The nanobody in this study covers a helical face of the IIA component of a cellobiose-specific phosphotransferase system from Spiroplasma. That surface mixes methionines and other hydrophobic side chains with small residues and scattered charges.

Target sequence: MNKEKLEEISMGLISNSGMAKSSAMMAIQAAKEKKWSEADQLIKEAQESLATAGQIHMEVIAEEAKGNPINFSPLYMHSEDQMITAQLAVEMAVEIIYLHKNK

Starting nanobody: QVQLVESGGGLVQPGRSLRLSCAASGYIFSVVNMAWYRQAPGKQRELVASIFDDGFTYYADSVKGRFTISRDNGKNTVYLQMNSLKPEDTAVYYCNVNGEDYWGQGTQVTVSS

Every structure and outcome here is computed, and none has been confirmed by experiment. Residues are numbered sequentially along each chain, not by an antibody scheme. Each variant makes its replacements in the working design, the best nanobody so far, and is compared with it.

What happens with N33->Y + D53->T? N33, in CDR1, rests against target I14 and hydrogen-bonds to target Q82. D53, in CDR2, also bonds to Q82 and forms a salt bridge with target K21.

Result: The variant scores far below the starting design, and no reliable pose emerges. Tyrosine may crowd the site and threonine lacks the charge for a salt bridge, but their effects cannot be separated.

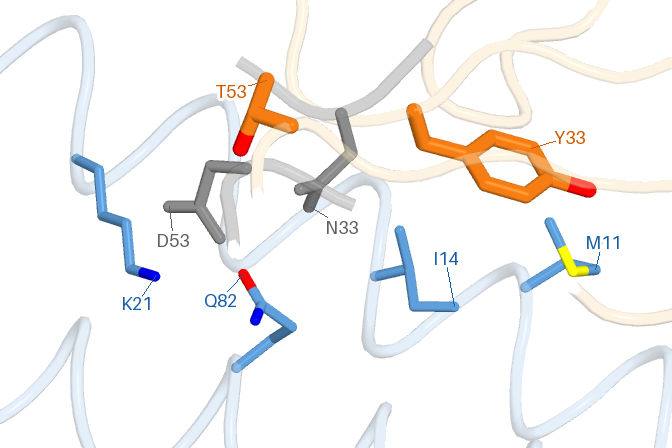
N33->Y + D53->T near target I14, K21 and Q82, with old side chains in gray, new ones in orange and target residues in blue. Dashes in these pictures mark polar contacts in a single prediction; the text follows the consensus of the predictions, so the two can differ.

How does F52->T + F56->S fare? These CDR2 rings share a patch of the target: F52 lies against I14, L75, H78 and Q82, and F56 against P74, L75 and H78.

Result: The pair is predicted to impair binding severely. The nanobody cannot be placed with confidence, probably because small polar side chains cover this largely hydrophobic patch poorly.

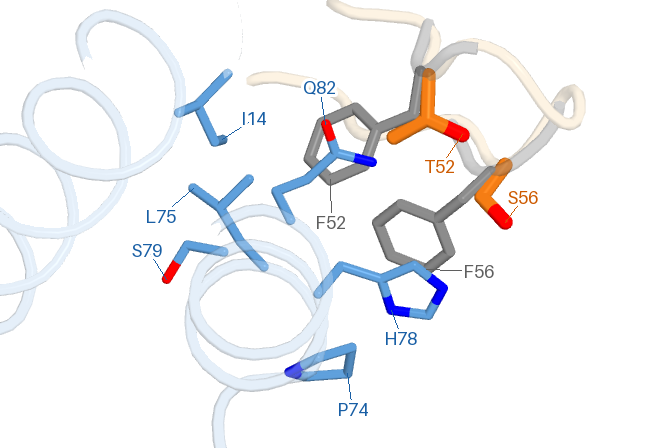
F52->T + F56->S, laid onto the earlier design's pose, near target I14, P74, L75, H78 and Q82.

What about N33->Q + N98->T? N33 contacts target I14 and Q82, while N98, in CDR3, sits against target G18 and hydrogen-bonds to its backbone.

Result: This scores below the working design. Q33 keeps both of its partners, but T98 gives up G18 for target M11 and I14. The missing backbone bond may matter, though the longer Q33 could also contribute.

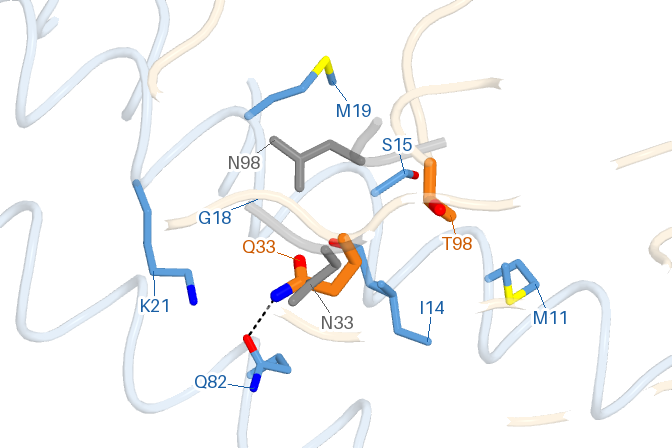
N33->Q + N98->T with target M11, I14, G18 and Q82.

Where does F56->L + Y58->A lead? F56 covers target P74, L75 and H78. Nearby in CDR2, Y58 lies against target E7 and L75 and hydrogen-bonds to E7.

Result: It scores far below the working design, with no dependable pose. Removing both rings plausibly leaves too little cover around L75.

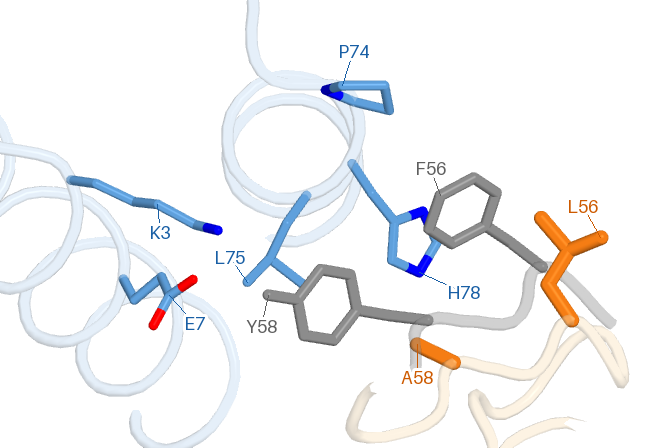
F56->L + Y58->A beside target E7, P74, L75 and H78.

What does N98->Q do alone? The asparagine's amide reaches the backbone of target G18.

Result: The replacement is predicted to impair binding. Q98 settles against target I14 and S15 instead, suggesting that the same amide on a longer side chain does not suit the space by G18.

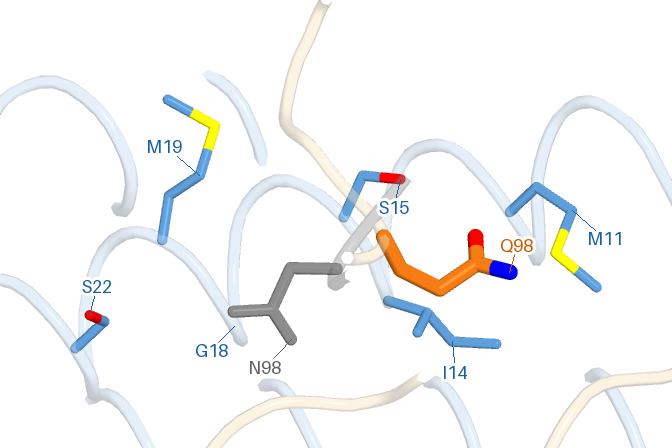
N98->Q with target I14, S15 and G18.

What is the effect of Y27->M? This CDR1 tyrosine has no consistent contact with the target.

Result: The variant scores above the starting design and becomes the working design. M27 only grazes target S22 and M26, but other contacts rearrange. Binder N33 gains a hydrogen bond to the backbone of target I14, and binder V97 and N98 take over from E100 against target M19. The benefit may be indirect, with flexible methionine letting the loops settle differently.

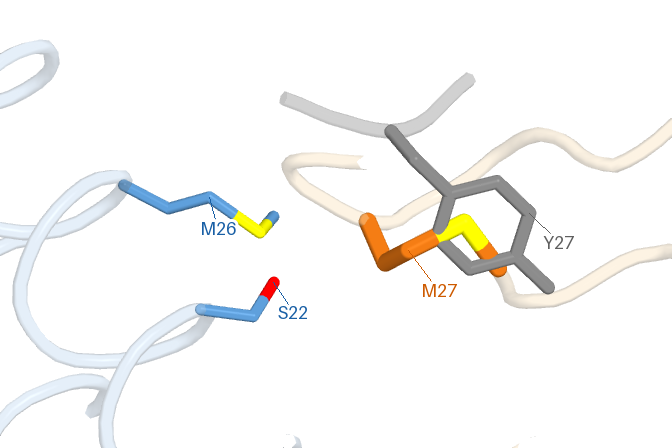
Y27->M near target S22 and M26.

How does N98->S + G99->H compare? In CDR3, N98 now leans on target M19, and G99 just brushes target S15.

Result: Together they are predicted to improve binding, and both are carried forward. S98 makes only light contact with S15 and M19, while H99 lies against target G12 and hydrogen-bonds to S15 through its backbone. Glycine leaves an exposed spot on the target helix that a histidine ring could cover, though neither replacement is tested alone.

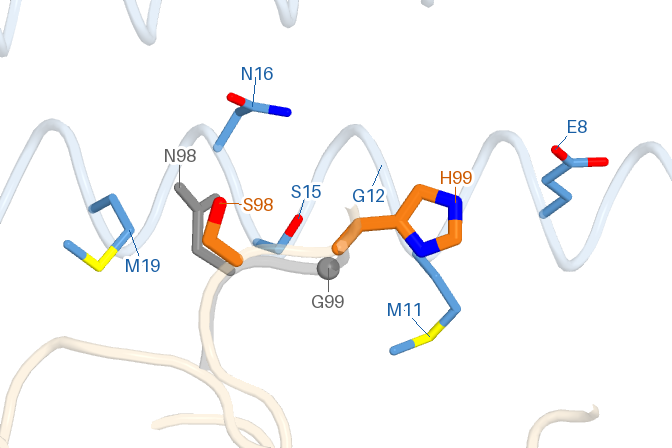
N98->S + G99->H with target G12, S15 and M19.

What follows from I28->R + F52->E? I28, in CDR1, nestles against target S22, M25 and M26, with a backbone hydrogen bond to S22. F52 contacts target I14, L75, H78 and Q82.

Result: The variant scores far below the working design, and its placement is uncertain. Each replacement puts a charge against hydrophobic side chains, so either could be costly.

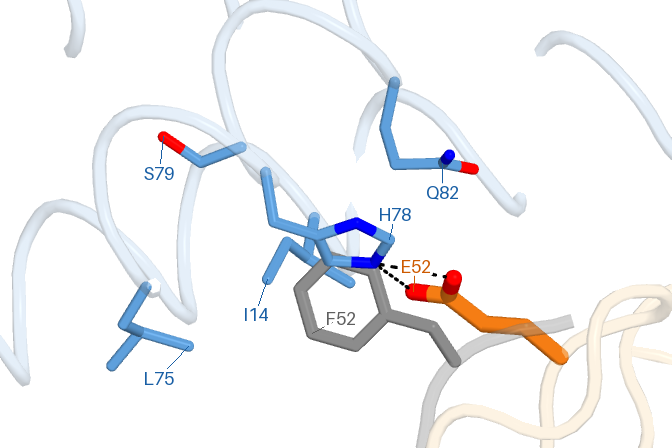
F52->E near target I14, L75, H78 and Q82.

What happens with Y58->G? The tyrosine hydrogen-bonds to target E7 and lies against both E7 and L75.

Result: A large loss of binding is predicted. G58 has no lasting target contact, and binder V31, V32 and F52 lose interactions with target K21, G18 and Q82, respectively. Such widespread changes suggest that Y58 helps seat the whole nanobody.

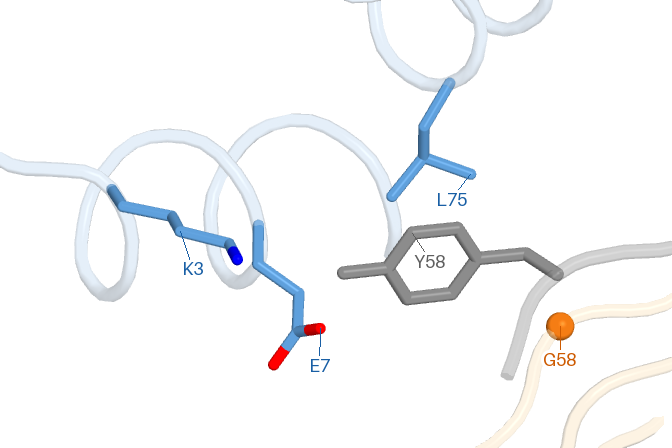
Y58->G beside target E7 and L75.

And F56->G? This ring rests on target P74, L75 and H78.

Result: It scores below the working design, though the drop is smaller than with Y58->G. Glycine makes no regular contact, and binder F52 parts from target Q82. Uncovering the hydrophobic patch is the likely cost.

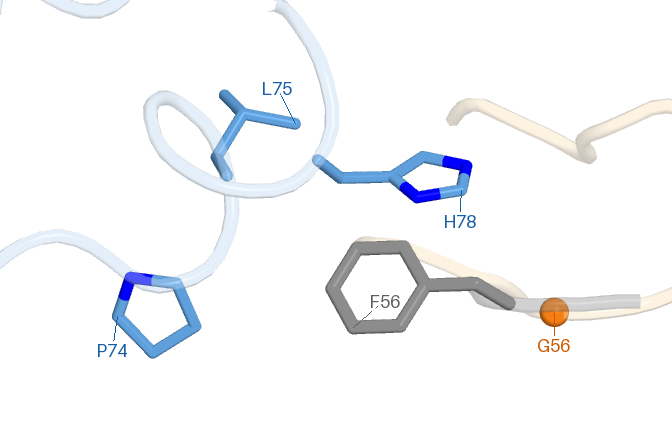
F56->G beside target P74, L75 and H78.

How does V31->S + Y58->F turn out? V31, in CDR1, touches target K21, S22 and M25 and bonds to K21 through its backbone. Y58 contacts target L75 and hydrogen-bonds to E7.

Result: The pair scores far below the working design. S31 stays against K21 and S22 but loses M25 and the hydrogen bond. F58 still touches E7 and L75 but has no hydroxyl for bonding, and binder framework residue L47 loses contact with E7. Small losses at separate sites may add up, though their shares are unknown.

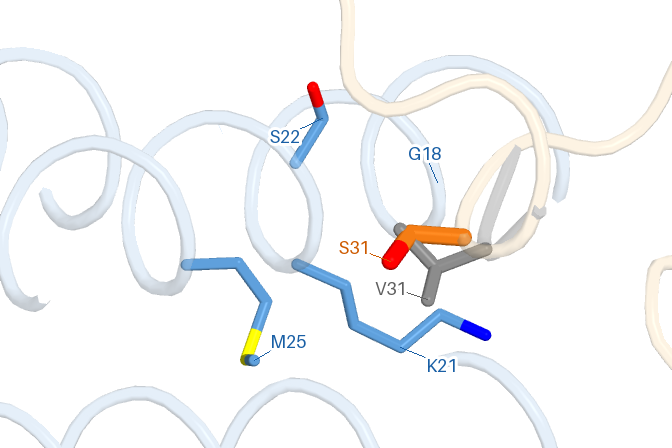
V31->S with target K21, S22 and M25.

What about M27->Y + Y58->Q? M27 skims target M19, S22 and M26, while Y58 sits against target E7 and L75.

Result: This is predicted to impair binding greatly. Y27 makes the same faint contacts, and Q58 leaves E7, only grazing target M11 and L75. Some contacts appear elsewhere, but binder V31 and N33 lose their hydrogen bonds to the target. Glutamine is probably a poor substitute for the ring, although reversing the earlier gain at 27 may also count.

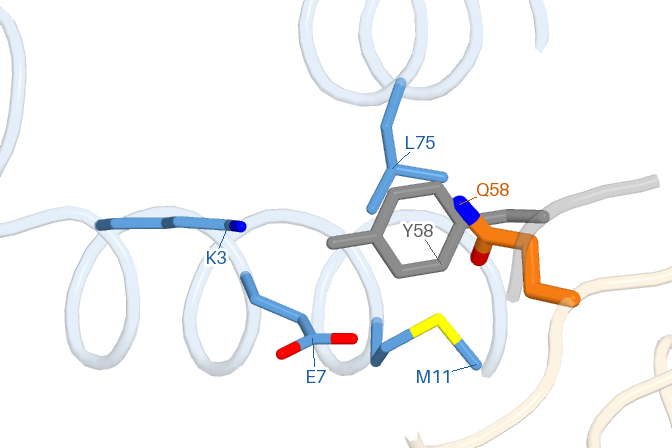
Y58->Q with target E7, M11 and L75.

What does G26->W + S50->W do? G26, in CDR1, is at the limit of contact with target M26, and S50, in CDR2, sits against target M11.

Result: The variant lands far below the working design. W26 reaches M26 and W50 covers target M11 and I14, but the pose shifts. Despite new contacts elsewhere, binder I28 loses its hold on target S22 and M26. One or both tryptophans may be too bulky for the original fit.

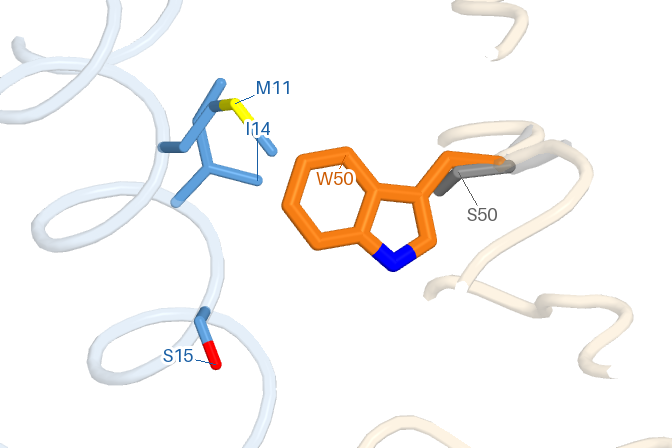
S50->W near target M11, I14 and S15, with the old binder laid onto the new pose.

What is the effect of F56->L by itself? The phenylalanine spans target P74, L75 and H78.

Result: It is predicted to impair binding. L56 manages only slight contact with H78, while binder V31 loses its bond to target K21 and F52 leaves target Q82. Hydrophobicity alone seems insufficient here, and the ring's reach and flat face probably matter.

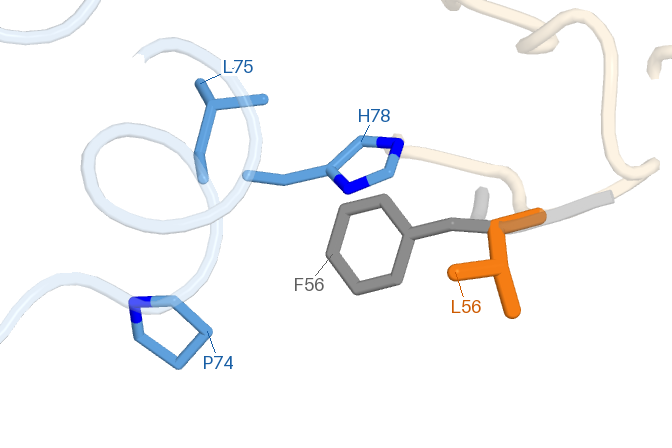
F56->L beside target P74, L75 and H78.

How does V32->F fare? This CDR1 valine sits directly against target G18.

Result: It scores far below the working design. F32 lies against target S22 instead, the pose moves, and binder I28 separates from target S22 and M25. The close approach to G18 apparently leaves no room for a ring.

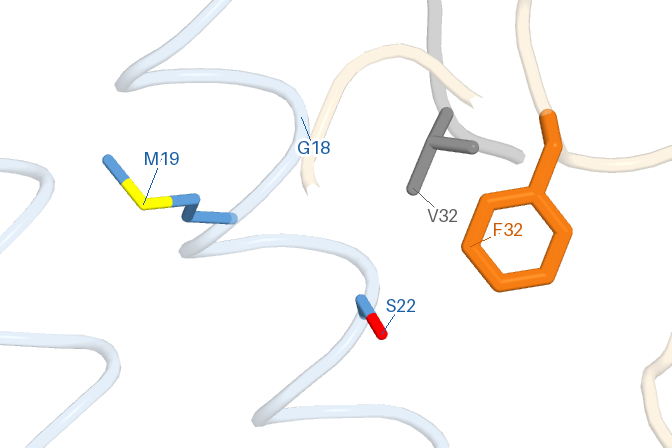
V32->F with target G18, M19 and S22.

What happens with F52->L? The ring contacts target I14, L75, H78 and Q82.

Result: Leucine scores above the working design and is carried forward. L52 keeps I14 and H78 but no longer reaches L75 or Q82, so the contacts alone do not explain the gain. A smaller side chain that remains hydrophobic may fit more comfortably.

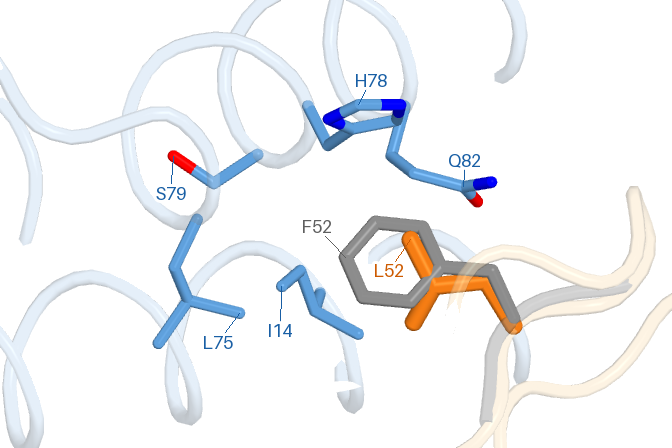
F52->L with target I14, L75, H78 and Q82.

Where does G26->D + I28->W lead? G26 brushes target M26, and I28 lies against target S22, M25 and M26, its backbone bonded to S22.

Result: The variant scores about level with the working design and is not kept. D26 stays peripheral and W28 preserves the isoleucine's contacts, while binder V32 loses touch with target G18. Position 28 seems able to hold a larger hydrophobic side chain, at least in this pairing.

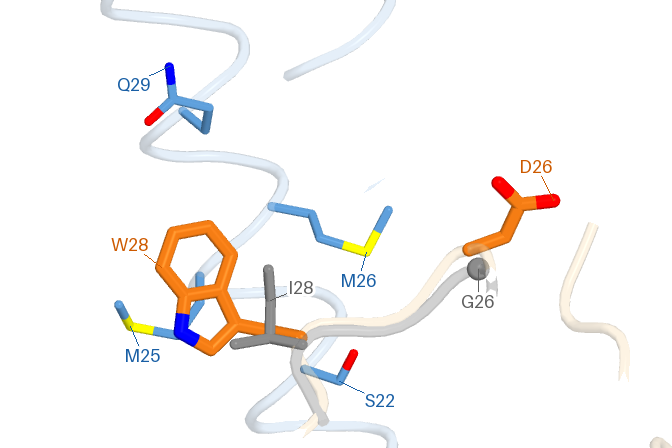
G26->D + I28->W near target S22, M25 and M26.

What does V32->Y do? The valine faces target G18 at close range.

Result: Tyrosine is predicted to impair binding sharply. Y32 rests on target S22 and M25, and the pose shifts, pulling binder I28 off those same residues. New contacts from binder L52 to target Q82 and Y58 to target M11 do not compensate. As with phenylalanine, bulk is the likely problem.

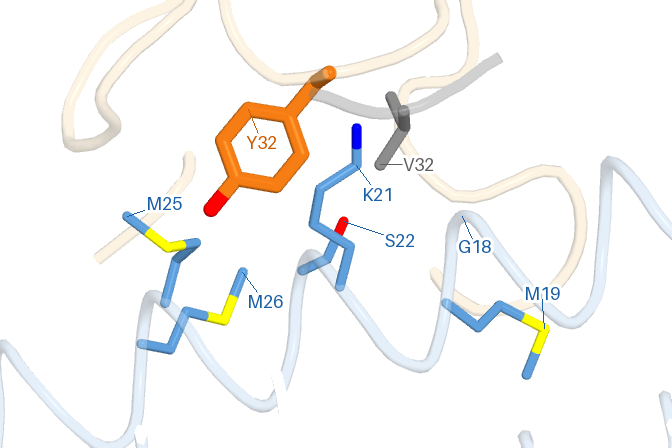
V32->Y with target G18, S22 and M25.

The best design overall carries Y27->M + F52->L + N98->S + G99->H. It scores far above the starting nanobody, and its interface is predicted with confidence.

Final nanobody: QVQLVESGGGLVQPGRSLRLSCAASGMIFSVVNMAWYRQAPGKQRELVASILDDGFTYYADSVKGRFTISRDNGKNTVYLQMNSLKPEDTAVYYCNVSHEDYWGQGTQVTVSS

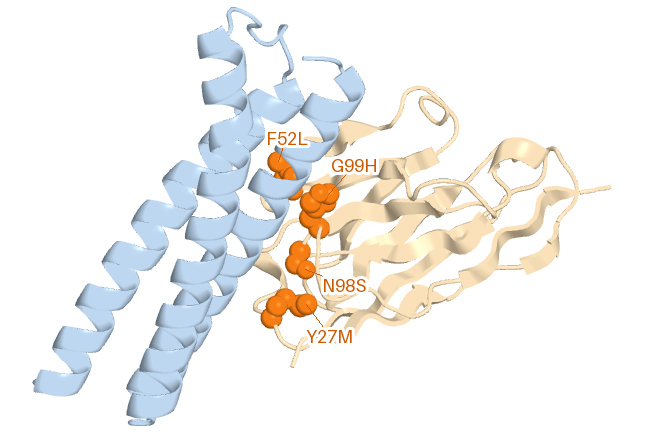
The final complex, with the target in pale blue, the binder in pale orange and the side chains that differ from the start as orange spheres.

Against this target, the predictions favor a hydrophobic CDR2 with well-matched shapes: tyrosine at 58 to cover target L75 and hydrogen-bond to E7, phenylalanine at 56 across target P74, L75 and H78, and leucine at 52 against target I14 and H78. In CDR1, they favor a compact valine at 32 opposite target G18, hydrophobic side chains at 28 and 31 by target M25, and methionine over tyrosine at 27. In CDR3, they favor serine at 98 paired with histidine at 99, which ends up against target M11 and G12.

The best model also retains binder N33 and D53 around target Q82, and salt bridges from binder D53 and D61 to target K21 and K3, though none of these is tested in isolation. The predictions argue against shrinking 56 or 58 and against aromatic rings at 32. On the evidence of paired replacements only, they also discourage tryptophans at 26 and 50 together, and charged or small polar side chains on the target's hydrophobic patches.